The surface this binder covers is the largely hydrophobic side of a helix, with charged residues along its edge, together with the neighboring strands. It belongs to a CorA family divalent cation transporter from Burkholderiaceae, and the sequence shown may be just one domain of that protein.

Target: MDLIVQTYGADTSGMVCGFRFTPGGAGAMLDAEAAAAWPRTCRARDASAADDFVWLHFNLAHGASERWMRTHLGLPDSFFAFLHEGSRSTRIEQEDGALRAIVNDVMFNLELTPSEIATLFVHVERRIMVTARMKPLRSVDTLRACVRDGERFRSPAELLVHLLRDQADLLIQ

Starting binder, 70 residues: YKEMMRIYDMLKEAIQRGEIDDSETLYLAVKAHILFQRYVAREKGIIDDDDEEEDEELEELIEELNRRLS

Predicted structure:
């Protein structure tokens, strides 16, 4: 059996990138297979490793991404309802220690069409940040670069604040 | 503009110190961020919608966040 599994005509996950962090440390790349194991990995840890967290970023235009997230990450039905309400308005909600938000990036397509709204869906829990988008976003690419360059983050909340600050900083220029 | 940019910095510092252990402060910060994006977009003429209620709510959120983070 090959280590690389190919399915006919489709990607299996829709995940654009993934990273695993120790609090206050640099992120390491996490592939879709390791990401699928993350819920079990959290349950199997001893206390000293219990604070690790991940950031997983998905392409919603990919047909398999929603199913993959539902199957492997155990995200609640309210997250997926959030995705289907999409472009109507900016939304934010809290539930059982999780924060979900729809955040727009008004500076996305400066080189193409400034009228196009780019939407980022965010779900943040203690050990995981899930982000999902229909179109590539500059703020996400900037955060990816920061992680690859070894910038340190203590929690999913810090990842989110960093991304939001970058969106705002670019917008006020 | 500067007040909100300081909020982001203060929030990151509080997270790094372990002082943010509930989701309500983060919720308020995300809500403020959304309103701030709209405020700046209106100021720059990217959108034409004038909404005094949103601007007032943003001011209230900034004040509350300052209280929580200082």
């Amino acid at each position: 059996m090959d280590l690389i599994v190919q399915t006919y005509g489709a990607d299996t996950s829709g995940m654009v990138c993934g990273f695993r962090f120790t609090p206050g440390g640099a992120g390491a790349m996490l592939d879709a297979e390791a990401a699928a194991a993350w819920p079990r990995t959290c349950r199997a840890r001893d206390a000293s490793a219990a604070d690790d967290f991940v950031w997983l970023h998905f392409n919603l235009a990919h047909g398999a991404s929603e199913r993959w997230m539902r199957t492997h990450l155990g995200l609640p039905d309210s997250f997926f309802a959030f995705l289907h309400e999409g472009s109507r308005s900016t939304r934010i909600e809290q539930e059982d220690g999780a924060l979900r938000a729809i955040v727009n990036d008004v500076m996305f397509n400066l080189e193409l069409t400034p009228s196009e709204i780019a939407t980022l869906f965010v779900h943040v829990e203690r050990r995981i940040m899930v982000t999902a988008r229909m179109k590539p976003l500059r703020s996400v690419d900037t955060l990816r670069a920061c992680v690859r360059d070894g910038e340190r983050f203590r929690s999913p909340a810090e990842l989110l604040v960093h991304l939001l600050r970058d969106q705002a900083d670019l917008l006020i220029q | 503009y500067k007040e909100m940019m300081r909020i982001y910095d203060m929030l990151k510092e509080a997270i790094q110190r372990g002082e943010i252990d509930d989701s309500e402060t983060l919720y308020l910060a995300v809500k403020a961020h959304i309103l701030f994006q709209r405020y700046v977009a209106r100021e720059k003429g990217i959108i034409d919608d004038d909404d005094e209620e949103e601007d007032e709510e943003l001011e209230e959120l900034i004040e509350e966040l300052n209280r929580r983070l200082s």

Every structure and binding effect described here is computed, and none is measured. The binder's first helix lies along the target helix, around A157 to I172, while its second reaches both that helix and the strands. Each step makes one or more swaps in the parent, the best design so far.

What does E24→H do in the binder's second helix?

Result: no appreciable change is predicted, and the parent stays. Glutamate and histidine both only graze target Q94, which suggests that neither contributes much directly.

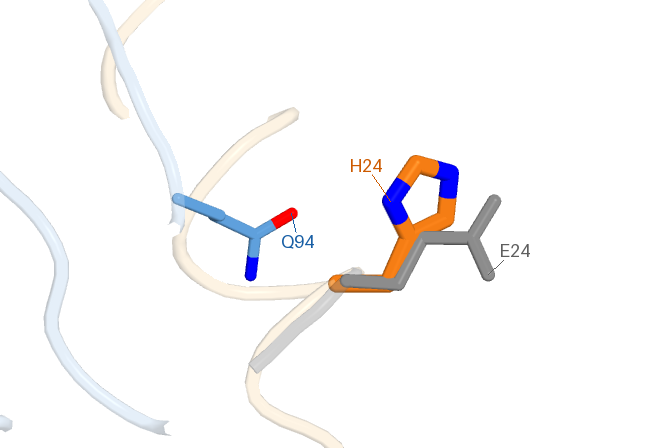
E24→H beside target Q94, with the old side chain in gray, the new one in orange and target residues in blue. Here and below, any dashes link polar atoms that lie close in one sampled model; the discussion ignores those that don't recur across predictions.

How does L11→Y fare in the first helix?

Result: the variant is predicted to bind more tightly and becomes the parent. Like leucine, tyrosine rests against target V161, and its broad ring may cover that hydrophobic spot better. Nearby, binder K12 gains contact with target H162, while binder Q16 loses a backbone hydrogen bond to target R154.

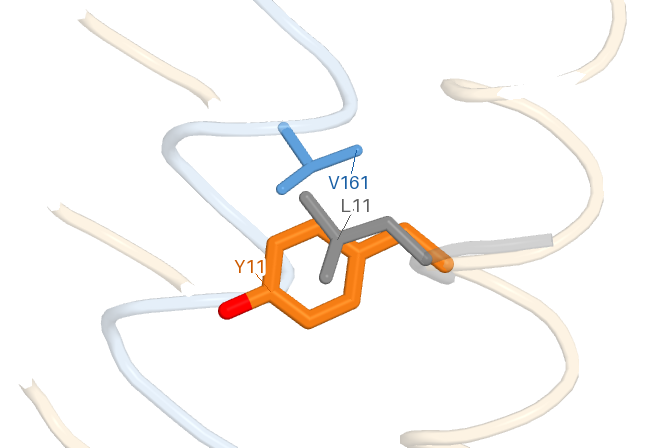
L11→Y beside target V161.

What comes of combining Y1→W, I15→Y and S23→T?

Result: the trio scores level with the parent and is not kept. Tryptophan meets target I172, as tyrosine did. Binder Y15 keeps target A157, gives up E158, reaches R154 and hydrogen-bonds to S155, while binder T23 moves its hydrogen bond from target Q94 to the G97 backbone. Binder K12 loses its salt bridge to target E158, so gains and losses may cancel.

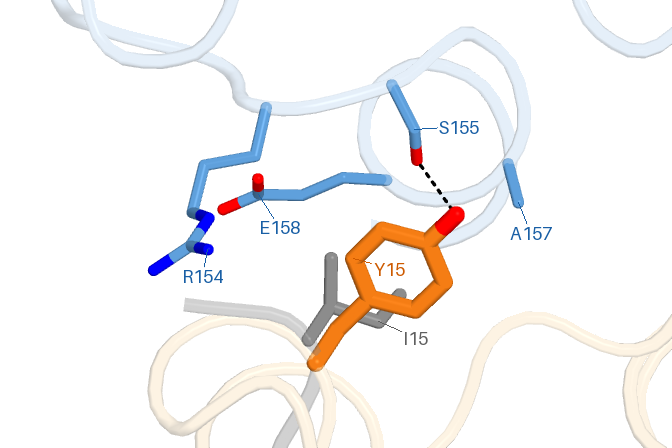
I15→Y with target R154, S155, A157 and E158.

What happens with M5→F, A29→F and Q37→F together?

Result: a predicted gain, and all three swaps pass into the parent. Binder F5 covers the same stretch as methionine, target R165, A168, D169 and I172. Binder F29 reaches target V161 and L164, where alanine made no steady contact. Binder F37 trades hydrogen bonds to target Q167 and the N104 backbone for packing against those residues, D105 and I117, and keeps L171. Burying more hydrophobic surface is a plausible explanation, but no single swap can take the credit.

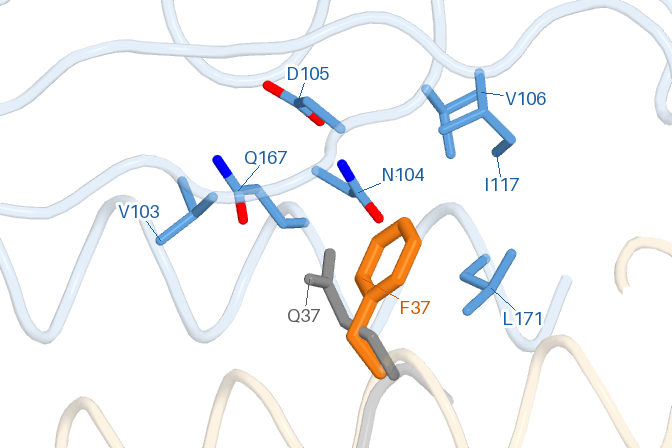
Q37→F among target V103, N104, D105, V106, I117, Q167 and L171.

Does Y1→H matter, at the very tip of the binder?

Result: the swap is expected to enhance affinity, and it is carried forward. In the parent, tyrosine no longer holds a steady contact, whereas histidine settles against target I172. That regained contact may account for the improvement.

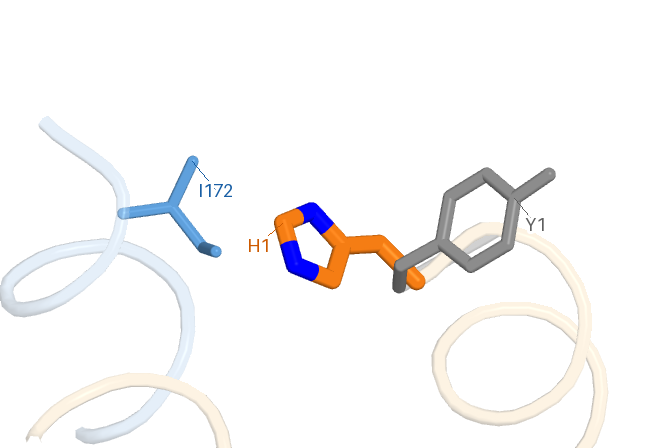
Y1→H beside target I172.

What is the effect of Q16→R in the first helix?

Result: predicted affinity holds steady, so glutamine remains. Arginine replaces the hydrogen bond to target E158 with a salt bridge and adds a backbone hydrogen bond to R154. Charge pairs at an interface edge compete with water, which may be why this one buys nothing.

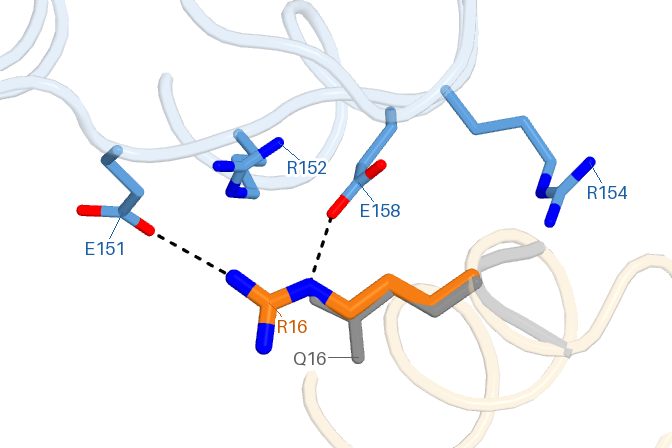
Q16→R near target E151, R152, R154 and E158.

How does the binder respond to F5→R, V30→Y and K31→Y?

Result: it is predicted to bind far more weakly, and the parent stands. Arginine gives up the broad contact of F5 and only brushes target I172. Binder Y30 extends beyond valine's partners, target I92 and L99, to A101, V103, L160 and L164, and binder Y31 leans on target I92. Lost packing at position 5 or crowding at 30 could be responsible, but the swaps are not separated.

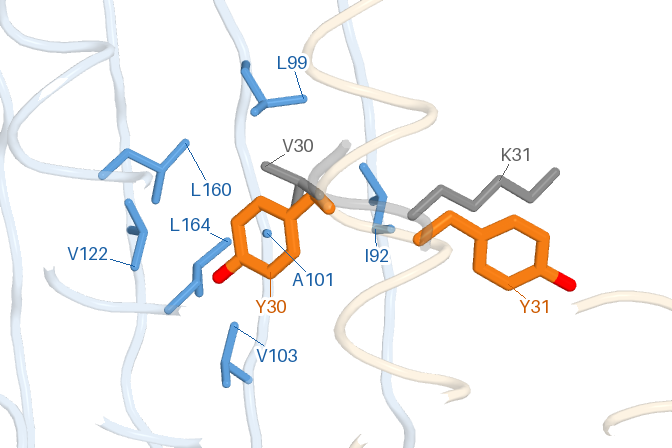
V30→Y and K31→Y with target I92, L99, A101, V103, V122, L160 and L164.

What follows when S23→G removes a side chain?

Result: the score is essentially unmoved, and serine is retained. Binder residue 23 hydrogen-bonds to target Q94 through its own backbone, which glycine can do equally well.

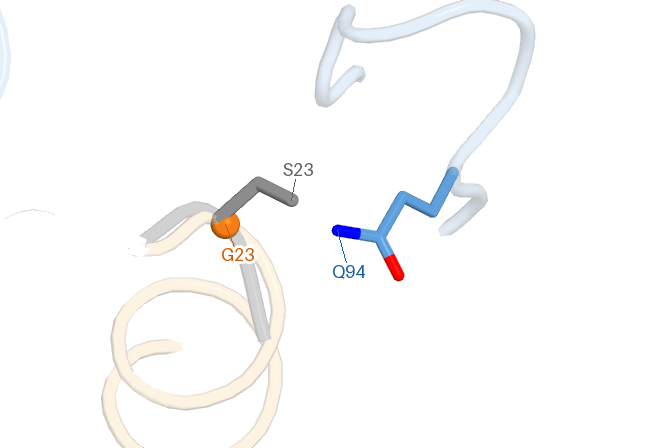
S23→G beside target Q94.

What about Y27→R, facing the target's strands?

Result: neither gain nor loss is predicted, and the parent is unchanged. Arginine keeps target Q94 and L99 but lets go of I92. Binder K31 and I34 pick up that contact, perhaps compensating for the missing ring.

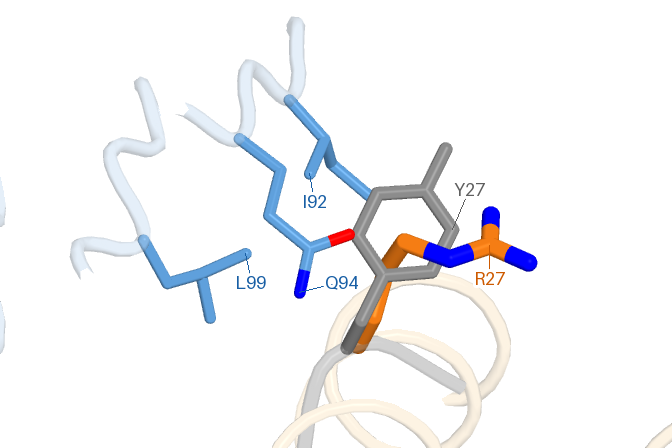
Y27→R with target I92, Q94 and L99.

What does E24→D do, shortening a side chain while keeping its charge?

Result: a large predicted loss, so the swap is dropped. The variant cannot be placed on the target with confidence, and contacts offer no explanation, since glutamate hardly reached target Q94. Aspartate is less favorable in helices and might unsettle this one, but that is conjecture.

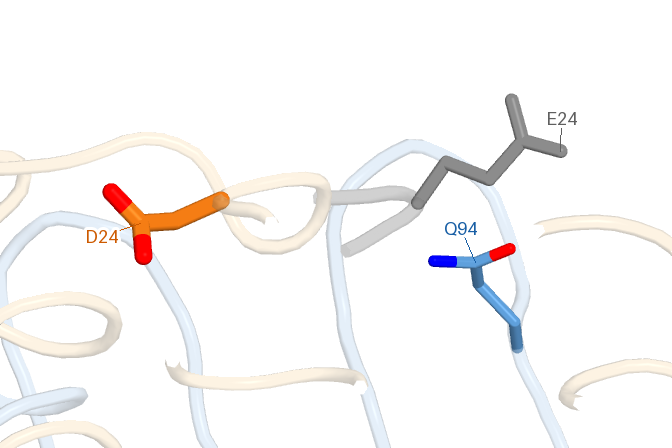
E24→D near target Q94, with the variant laid onto the parent's pose.

Where do H1→S, F29→L and F37→Q leave the design?

Result: it scores about even with the parent, which is retained. Serine only skims target I172, leucine keeps V161 but loses L164, and glutamine keeps L171 while hydrogen-bonding to the N104 backbone. Binder L26 and F36 gain contact with target L160 and I172, respectively, and may make up the difference. In this combination, the rings at 29 and 37 appear replaceable.

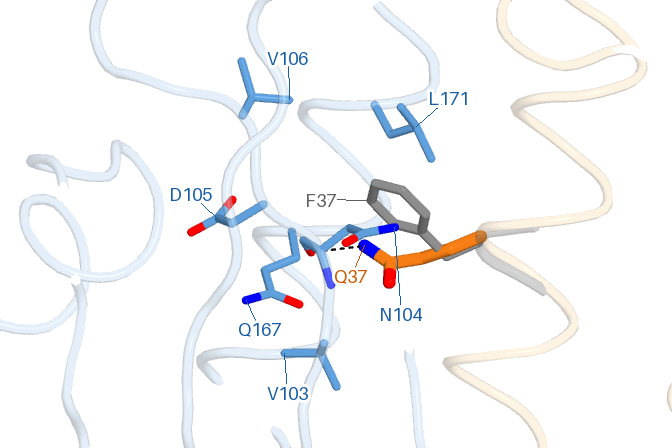
F37→Q among target V103, N104, D105, V106, Q167 and L171.

How does a negative charge fare with Q16→D?

Result: expected affinity is much the same, and the swap is not adopted. The hydrogen bond to target E158 gives way to a like charge close beside it. Since neither attraction nor repulsion shifts the outcome, binder position 16 seems to matter little, probably because water screens it.

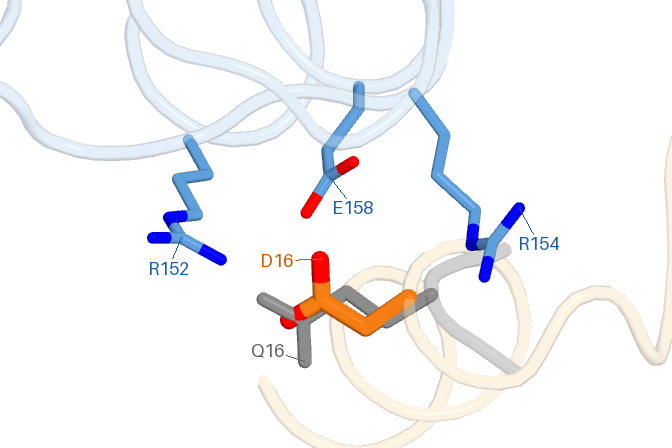
Q16→D near target R152, R154 and E158.

What does H33→F do in the middle of the second helix?

Result: it is expected to reduce affinity sharply, and histidine stays. Histidine both touches target L164 and hydrogen-bonds to Q167. Phenylalanine keeps L164 and reaches R165 and A168, but cannot make that bond. Binder Y8 also loses target L164 and A168, suggesting that the new ring displaces a neighbor while leaving Q167 without its partner.

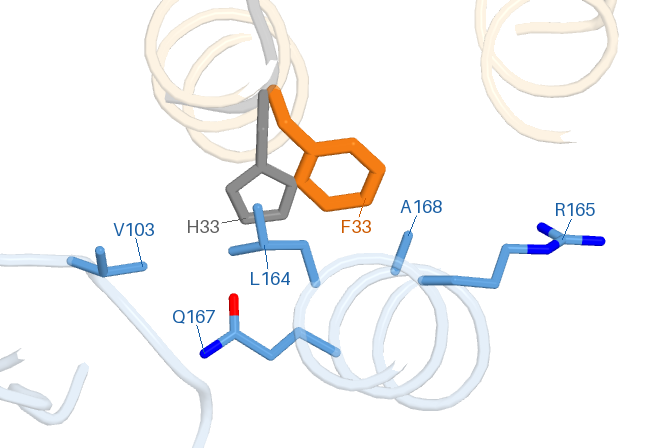
H33→F among target V103, L164, R165, Q167 and A168.

What is the outcome of Y27→K?

Result: the prediction is on a par with the parent, so tyrosine remains. Lysine gives up target I92 and Q94 and retains L99. As with arginine, a long aliphatic stem may be all this binder position needs.

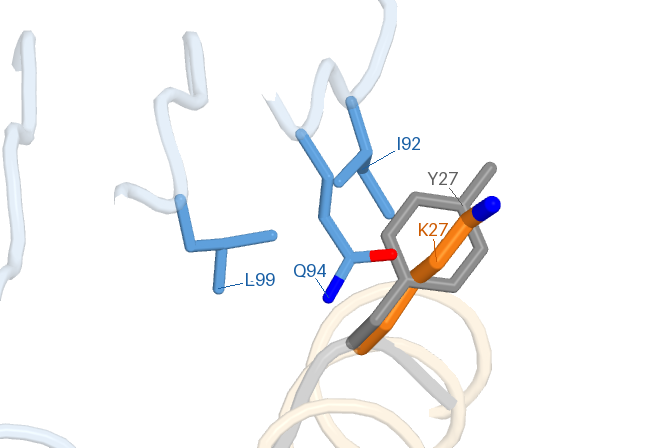
Y27→K with target I92, Q94 and L99.

How do Y11→F, F37→Q and V40→I perform together?

Result: the variant scores below the parent and is set aside. Binder F11 still meets target V161, and binder I40 keeps valine's partners, target L171 and I172. Binder Q37 hydrogen-bonds to target Q167 but leaves N104 and D105, while binder K44 slips off target L171. Glutamine at 37 was tolerated in another combination, so the missing hydroxyl at 11 or extra bulk at 40 may contribute.

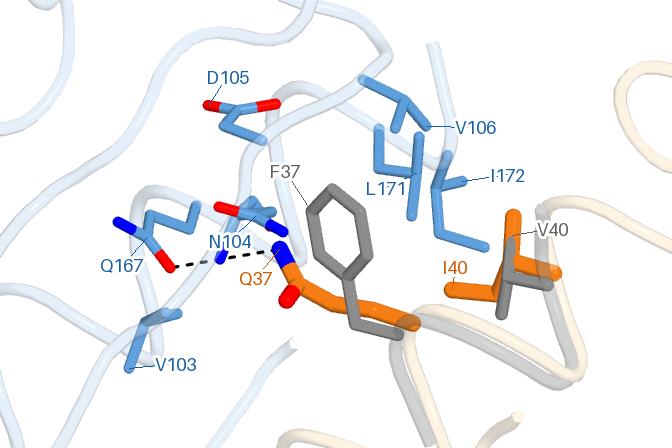
F37→Q and V40→I with target V103, N104, D105, V106, Q167, L171 and I172.

What do H1→Y, Y11→F and F37→M do as a set?

Result: binding is predicted to be much weaker, and none is kept. Binder Y1 has no steady hold on target I172, reversing a favorable swap. Binder M37 keeps target L171 but shifts from N104 and D105 to Q167 and A168, and binder K12 loses its salt bridge to target E158. Binder F11 still touches target V161; it appears in both this and the previous losing set, but is never tested alone.

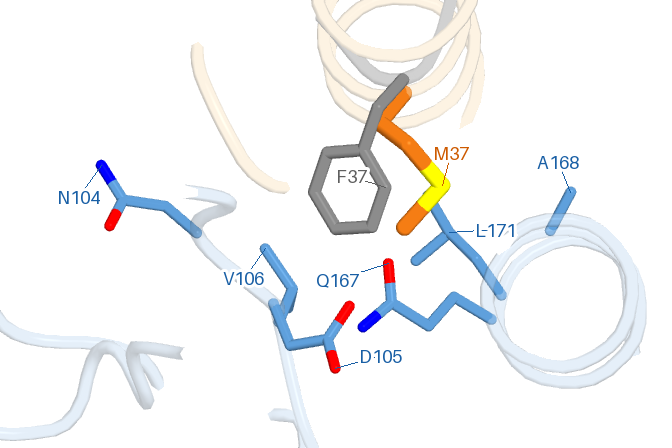
F37→M among target N104, D105, V106, Q167, A168 and L171.

The best design overall carries Y1→H, M5→F, L11→Y, A29→F and Q37→F. It scores far above the start, and its interface is predicted with confidence.

Final binder: HKEMFRIYDMYKEAIQRGEIDDSETLYLFVKAHILFFRYVAREKGIIDDDDEEEDEELEELIEELNRRLS

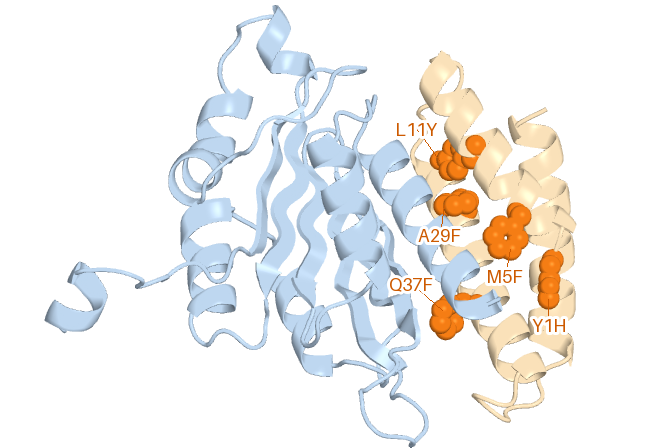
The final complex, with the target in pale blue, the binder in pale orange and side chains that differ from the start as orange spheres.

What does this target want from a binder? The predictions favor hydrophobic cover along its helix at V161, L164, A168, L171 and I172, supplied by binder F5, Y8, Y11, F29, F36, F37 and V40. Tyrosine at 11 and histidine at 1 each give a predicted gain on their own. The phenylalanines at 5, 29 and 37 are supported only as a group, and smaller residues at 29 and 37 can be tolerated. On the strands, binder L26, V30 and I34 provide aliphatic cover for target I92, L99 and V103.

Within this greasy surface, the predictions favor histidine at binder position 33, a ring that can hydrogen-bond to target Q167. At the edge, binder D9 pairs with target R165 and binder K12 with target E151 and E158, though neither is tested by a swap. Binder positions 16, 23 and 27 accept varied side chains. The predictions argue against phenylalanine at 33 and aspartate at 24. Less specifically, they caution against arginine at 5 combined with tyrosines at 30 and 31, and against the sets that pair phenylalanine at 11 with removal of the ring at 37.